A tyrosine on a helix of the Halobacterial output domain-containing protein is the only aromatic residue in a site otherwise made largely of aliphatic and acidic side chains. The binder aimed at this target is a 124-residue nanobody. Every complex described here is a model, and every binding outcome is a prediction drawn from those models rather than a measurement.

Target sequence: MSSVTAESNDCASISETARVPHGDDGLSPSLAVVEAIADLAGVEPADLSDEGVVLYEHVDPDALNALVSGRSDADVDVSLTVAGYDVRVGPESAVARRSRD

Starting binder: QVQLQESGGGLVQAGESLRLSCAASGGTSSIGDMGWFRQAPGKEREFVASIHVRFGLIYAMDFVKGRFTISRDNSKNTLYLQMNSLKPEDTAVYYCAADTKNSWSKRPERYDYWGQGTQVTVSS

Here is the predicted structure of the unmutated complex.
């Protein structure tokens, strides 16, 4: 439904956020997180480890998927920091941004 | 309809290397993840490593990092496990597994297809 996150680019002055949908017909929540971070980093998901980003060193992907995709009666948002990225995983999408701290 | 066939197991001495192969056939375009599990006698089946086919994203357990390398040849639908610096504790039947969802999981119940296994025995 909602609008897609605008293209992540540097046209203004700030690389802001990347938003990637997840769902039964598409990516799992954990893979959406990986893709959102890869988009911000400007690399392919397979190359994230070269950037020092390895999701499963920060959170169990199975546990994240079960928590986000398993809910039926509650909206669950998960917030975590992965190697310099702040990630929020909601019911329909993962949103990543570079950490300011 | 996805069929998996492992090969490359055998008996080796501690410190040696082996390379396992898993050829996938039938319905392979539906495969989301491929991975390796192992099971020693009397033990639970244990996740070793997996690769997400579309993203090339690798998931590996700490106990194998630095010693085992998972890879995949997309043109042949073949998954590999290079095992270096083998130890007697690596003795197990090694299974290839495939999953038709994009879940990227270490849980065996997420994998729909399994090979018959190949024995790896490491003597000291």
């Amino acid at each position: 439904m909602s609008s897609v996150t605008a293209e992540s680019n540097d046209c203004a002055s700030i690389s802001e956020t990347a938003r990637v949908p997840h769902g039964d017909d598409g990516l799992s929540p954990s893979l959406a997180v990986v893709e959102a971070i890869a988009d911000l980093a400007g690399v392919e998901p397979a190359d994230l480890s070269d950037e020092g980003v390895v999701l499963y060193e920060h959170v169990d992907p199975d546990a994240l998927n079960a928590l986000v995709s398993g809910r039926s009666d509650a909206d669950v948002d998960v917030s975590l920091t992965v190697a310099g990225y702040d990630v929020r995983v909601g019911p329909e999408s993962a949103v990543a941004r570079r950490s300011r701290d | 309809q996805v069929q998996l066939q492992e090969s490359g197991g055998g008996l080796v001495q501690a410190g040696e290397s082996l390379r396992l192969s898993c050829a996938a056939s039938g319905g392979t375009s539906s495969i989301g993840d491929m991975g390796w599990f192992r099971q020693a006698p009397g033990k639970e089946r244990e996740f070793v490593a997996s690769i997400h086919v579309r993203f090339g994203l690798i998931y590996a357990m700490d106990f194998v990092k630095g010693r085992f390398t998972i890879s995949r040849d997309n043109s042949k639908n073949t998954l590999y496990l290079q095992m270096n610096s083998l130890k007697p504790e690596d003795t197990a039947v090694y299974y290839c597994a495939a999953d038709t969802k994009n879940s990227w999981s270490k849980r065996p119940e997420r994998y729909d297809y399994w090979g018959q296994g190949t024995q790896v025995t490491v003597s000291s």

Numbering is sequential along each chain and follows no antibody scheme. Residues belong to the binder unless marked as the target's. At the start, Y59 in CDR2 and W104 in CDR3 both meet that tyrosine, target Y56.

## Design 1: G56N+Y59Q+R107Y

Assuming the binder acquires G56N+Y59Q+R107Y, the complex is predicted to be far less stable, so the start remains the running best. Beforehand, G56 grazes target A46, Y59 lies against target Y56 and P61, and R107 rests on target D62. The variant has no reliable pose, but glutamine plausibly lacks the flat surface that suits those tyrosine and proline rings.

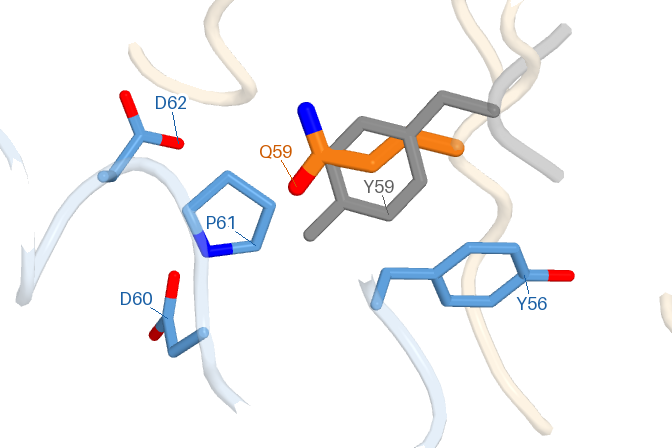
Y59Q near target Y56, D60, P61 and D62, with the old side chain gray, the new one orange and target residues blue. In every panel, a dashed line is a polar contact in that particular model; the text counts only contacts that most of the models share.

## Design 2: F55Y+N102Y+W104A

When you put F55Y+N102Y+W104A into the binder, predicted affinity falls steeply, and the set is dropped. F55 in CDR2 ordinarily sits among target L27, L31, E35 and P45, N102 hydrogen-bonds to target S28, and W104 covers target L31, V34, L55, Y56 and P61. No dependable placement survives. Adding a hydroxyl to one nonpolar contact while stripping another could explain this.

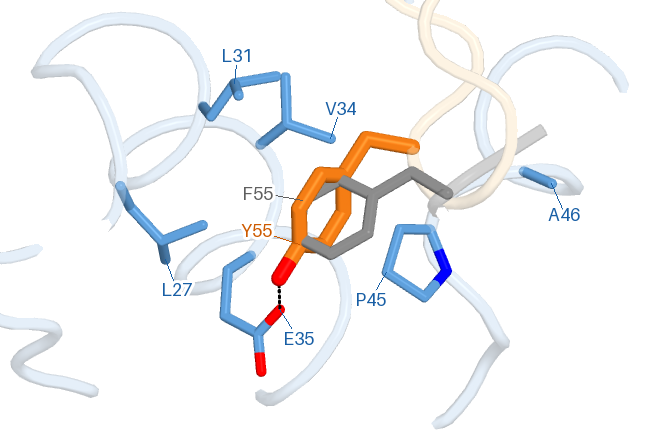
F55Y among target L27, L31, V34, E35, P45 and A46.

## Design 3: G56R

What G56R does is boost predicted binding, making this the running best. Arginine, like the glycine before it in CDR2, only brushes target A46, and W104 loses its contact with target L55, so the contacts do not explain the gain. A positive charge may simply suit this acidic surface.

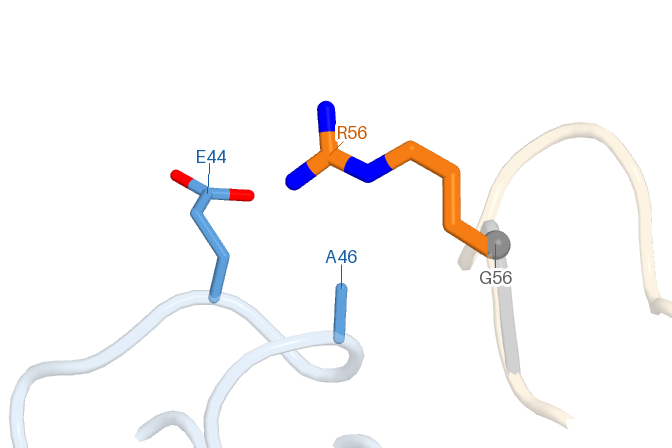
G56R beside target E44 and A46.

## Design 4: I58P+S103T+R107Y

Following I58P+S103T+R107Y, the binder is expected to bind more strongly, and all three carry forward. Position 58 still skims target Y56, and position 103 target S28 and N65. Y107 stays against target D62 without arginine's salt bridge, while W104 gains target S30. Proline and branched threonine may stiffen CDR2 and CDR3 respectively, though no one substitution can take the credit.

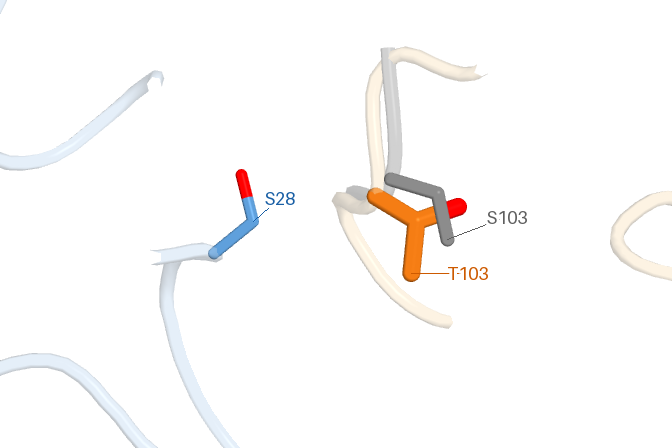
S103T beside target S28.

## Design 5: F55I+Y59N+Y107L

Modelled binding after F55I+Y59N+Y107L deteriorates sharply, leaving design 4 in place. Three rings disappear together: F55 from the patch around target L31, Y59 from target Y56 and P61, and Y107 from target D62, to which Y59 also hydrogen-bonds. The new pose is uncertain, but smaller side chains probably cover these surfaces poorly.

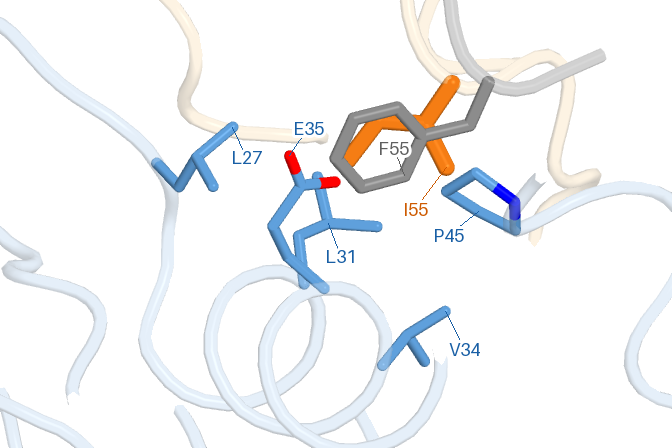
F55I among target L27, L31, V34, E35 and P45.

## Design 6: F55Y+R56L+T103V

If the binder acquires F55Y+R56L+T103V, the computed complex is much less stable, and none is kept. With no trustworthy pose, only the old contacts offer clues. Tyrosine brings a hydroxyl into the largely nonpolar surroundings of F55, leucine removes the charge near target A46, and valine removes a hydroxyl near target S28 and N65. Any of these could contribute.

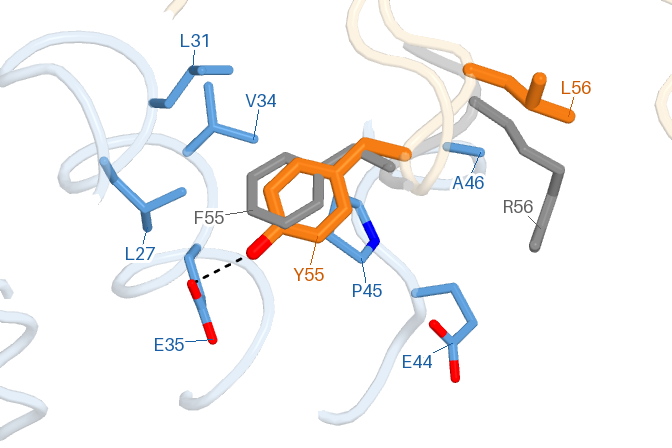
F55Y+R56L with target L27, L31, V34, E35, E44, P45 and A46.

## Design 7: T103Y+S105W+K106H

Put T103Y+S105W+K106H into the binder and predicted affinity drops far below that of design 4, which stays. In the running best, S105 hydrogen-bonds to target D62, while K106 makes a backbone hydrogen bond to it and a salt bridge with target D60. The variant cannot be placed reliably. Bulky rings may crowd this stretch of CDR3, and mostly neutral histidine is a poor stand-in for lysine's charge.

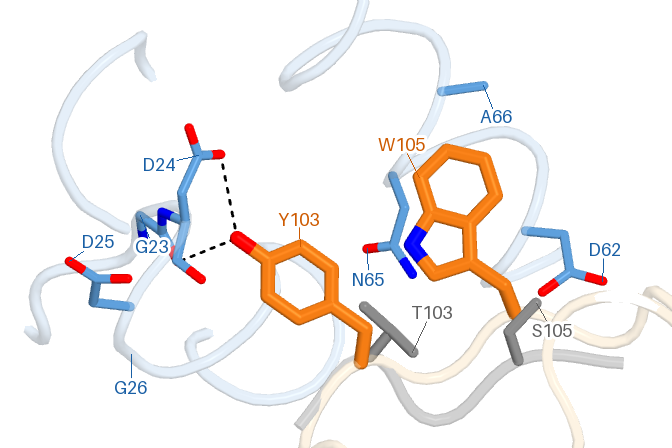
T103Y+S105W with target G23 through G26, D62, N65 and A66.

## Design 8: D33S

The effect of D33S is to reduce predicted binding, so design 4 remains the running best. Neither side chain at this CDR1 position touches the target steadily. Elsewhere, F55 gains target V34, P58 gains target Y56 and Y59 hydrogen-bonds to target D60, but W104 loses target S30 and Y56. The cost appears indirect, perhaps arising from how CDR3 settles.

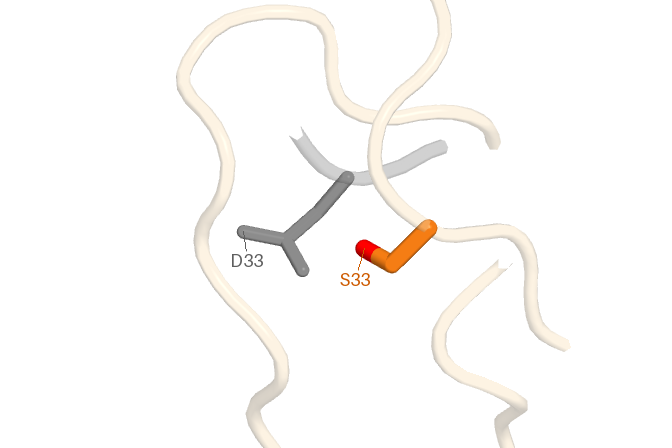
D33S, with no target residue close enough to draw.

## Design 9: G32Y+D33S+W104I

Following G32Y+D33S+W104I, the binder is predicted to bind more strongly and becomes the running best. Positions 32 and 33 make no steady target contact before or after. I104 replaces tryptophan's broad packing with glancing contacts to target L31, P61, D62 and N65.

CDR2 adjusts as well. R56 forms a salt bridge with target D50, and F55 takes over target V34 from L57 and trades its backbone hydrogen bond with target A46 for one to target S49. This reseating may outweigh the lost tryptophan. Since D33S alone is unfavorable, the gain presumably needs one or both of its companions.

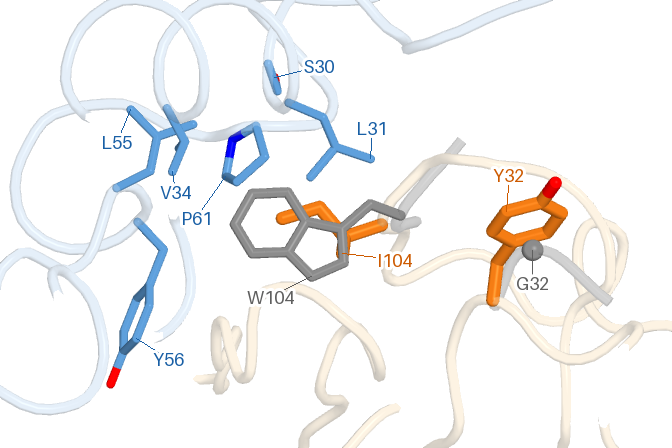
W104I+G32Y with target S30, L31, V34, L55, Y56 and P61.

## Design 10: H52I+P58W+Y59W

Computed binding after H52I+P58W+Y59W worsens greatly, and design 9 stands. There, H52 touches target L31, P58 fits against target V54 and Y56, and Y59 combines ring packing with hydrogen bonds to target D60 and D62. The variant finds no convincing pose. Adjacent tryptophans may be too large here, and neither offers tyrosine's hydroxyl or proline's rigidity.

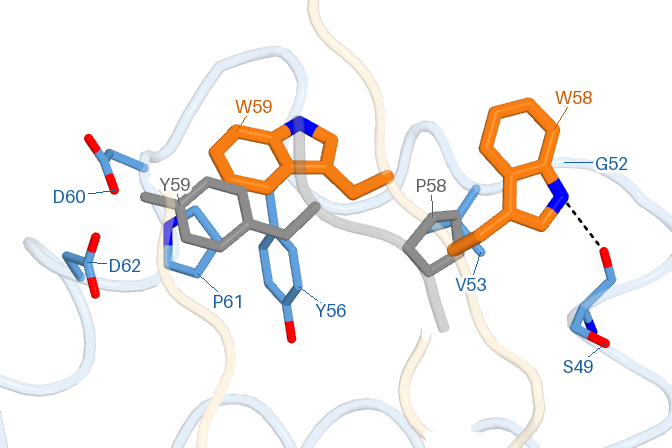
Y59W+P58W with target S49, G52, V53, Y56, D60, P61 and D62.

## Design 11: F55S+I104L+Y107Q

Assuming the binder takes on F55S+I104L+Y107Q, the modelled complex is far less stable, and the set is discarded. Serine is too small and polar to reproduce the contacts of F55 with target L27, L31, V34, E35 and P45. That is a likely cause, although the pose is unresolved, and reshaping position 104 or removing the ring against target D62 may also matter.

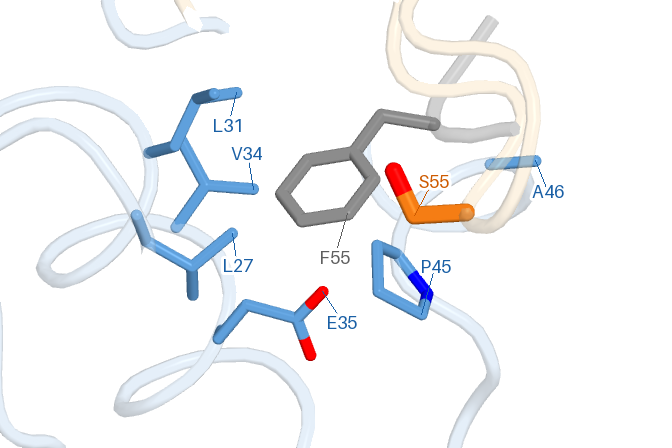
F55S among target L27, L31, V34, E35, P45 and A46.

## Design 12: P58F+Y59S+K106Q

When P58F+Y59S+K106Q goes into the binder, expected affinity falls a long way, so the running best is unchanged. No clear pose emerges, but both partners of target D60 are altered: serine lacks the reach of Y59, and glutamine cannot form the salt bridge of K106. Phenylalanine also frees the backbone and adds bulk beside target V54 and Y56, which may compound the loss.

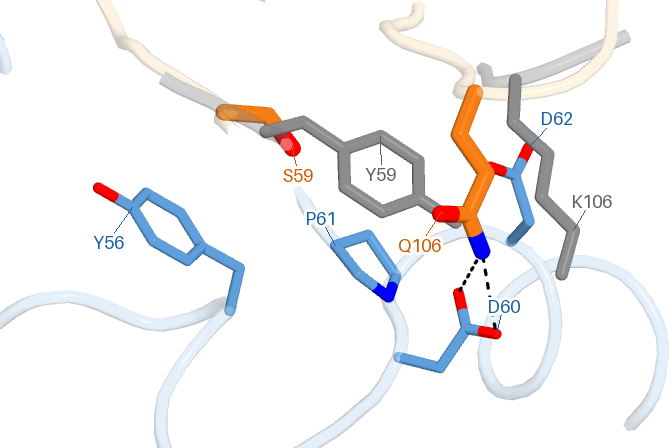
Y59S+K106Q near target Y56, D60, P61 and D62.

## Design 13: P58N+I104A+Y107L

What P58N+I104A+Y107L does is greatly reduce predicted binding, and design 9 is retained. The original residues lie against target V54 and Y56, lightly near target L31 and P61, and on target D62, respectively. Their replacements cannot be located with confidence. Losing nonpolar surface at several points may loosen both loops.

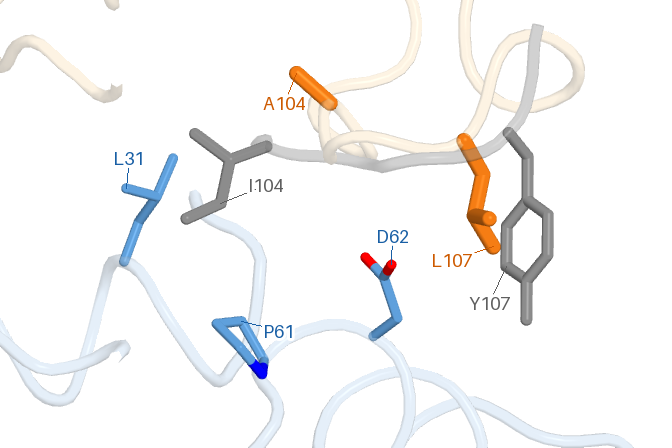
I104A+Y107L near target L31, P61 and D62.

## Design 14: F55L+N102D+I104L

Following F55L+N102D+I104L, the binder is modelled to bind much more weakly, and nothing carries forward. The pose shifts. L55 keeps target L31, E35 and P45 but loses target L27, V34 and the hydrogen bond to target S49. The R56 salt bridge to target D50 breaks, and L57 and P58 leave target V54.

In CDR3, D102 keeps its backbone hydrogen bond with target S28 and adds target G26, while L104 settles on target L31. These gains apparently cannot offset the CDR2 losses, and the acidic target may also repel aspartate.

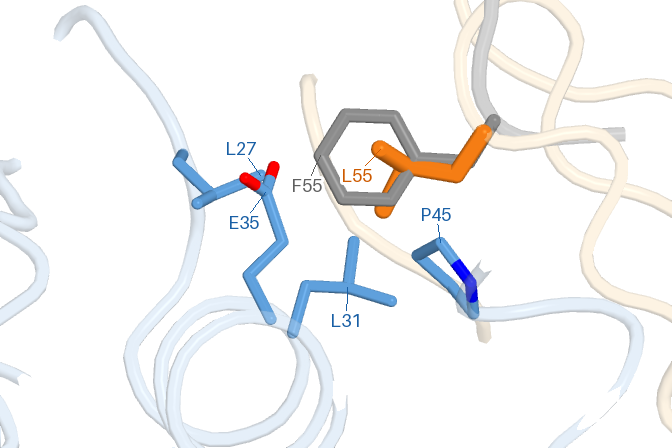
F55L with target L27, L31, E35 and P45, the old binder laid onto the new pose.

## Design 15: Y59Q+N102F+K106N

Predicted binding after Y59Q+N102F+K106N deteriorates severely, leaving design 9 as the running best. The ring against target Y56 and P61 and the charge paired with target D60 both go, while phenylalanine adds bulk where N102 meets target L27 and S28. Each is a plausible cost, and there is no credible pose to help separate them.

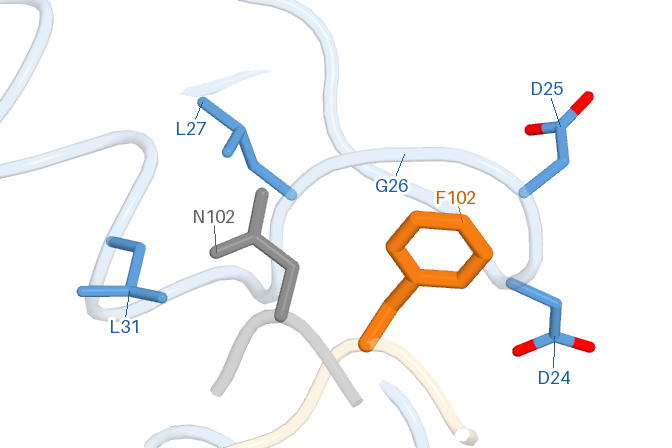
N102F near target D24, D25, G26, L27 and L31.

## Design 16: T100R

Assuming the binder acquires T100R, the complex is predicted to be about as stable as before, and the substitution is not kept. Neither residue at this CDR3 position holds a target contact. Extra positive charge therefore seems to help only when suitably placed.

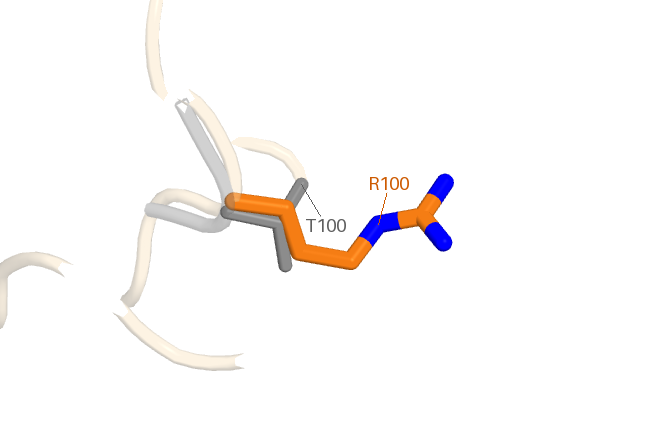
T100R, with no target residue close enough to draw.

## The overall best

Design 9 is the best, with a confidently modelled interface and far better predicted binding than the start. It carries G32Y+D33S+G56R+I58P+S103T+W104I+R107Y.

Final binder: QVQLQESGGGLVQAGESLRLSCAASGGTSSIYSMGWFRQAPGKEREFVASIHVRFRLPYAMDFVKGRFTISRDNSKNTLYLQMNSLKPEDTAVYYCAADTKNTISKYPERYDYWGQGTQVTVSS

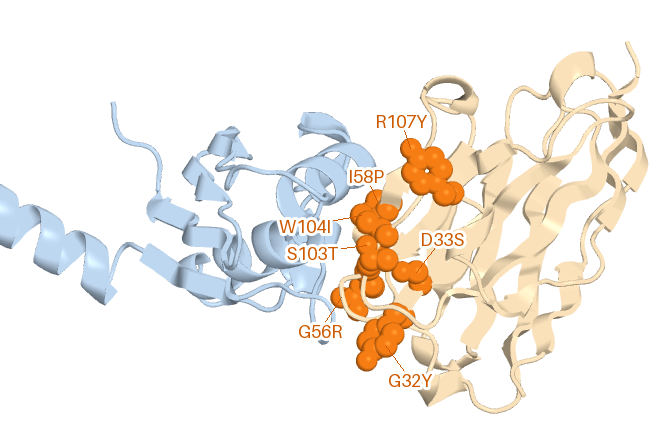
The whole final complex, with the target pale blue, the binder pale orange and side chains that differ from the start as orange spheres.

## What the target wants

The predictions favor two aromatic anchors in CDR2: phenylalanine at 55 for the patch around target L31, and tyrosine at 59, which packs against target Y56 and P61 and hydrogen-bonds to target D60 and D62. Between them, arginine at 56 pairs with target D50 and is the only substitution favorable when tested alone, while nonpolar L57 and P58 cover target V54 through Y56.

In CDR3, the models favor small hydrogen-bonding residues at 102, 103 and 105 for target S28, N65 and D62, lysine at 106 for target D60, and tyrosine at 107 against target D62. Position 104 need not be aromatic, since isoleucine serves alongside Y32 and S33.

The predictions argue against replacing F55 or Y59, even with other aromatics, neutralizing K106, or putting large rings at 58, 102, 103 or 105. Each of these warnings comes from combined substitutions, so the cost at any single position remains an inference.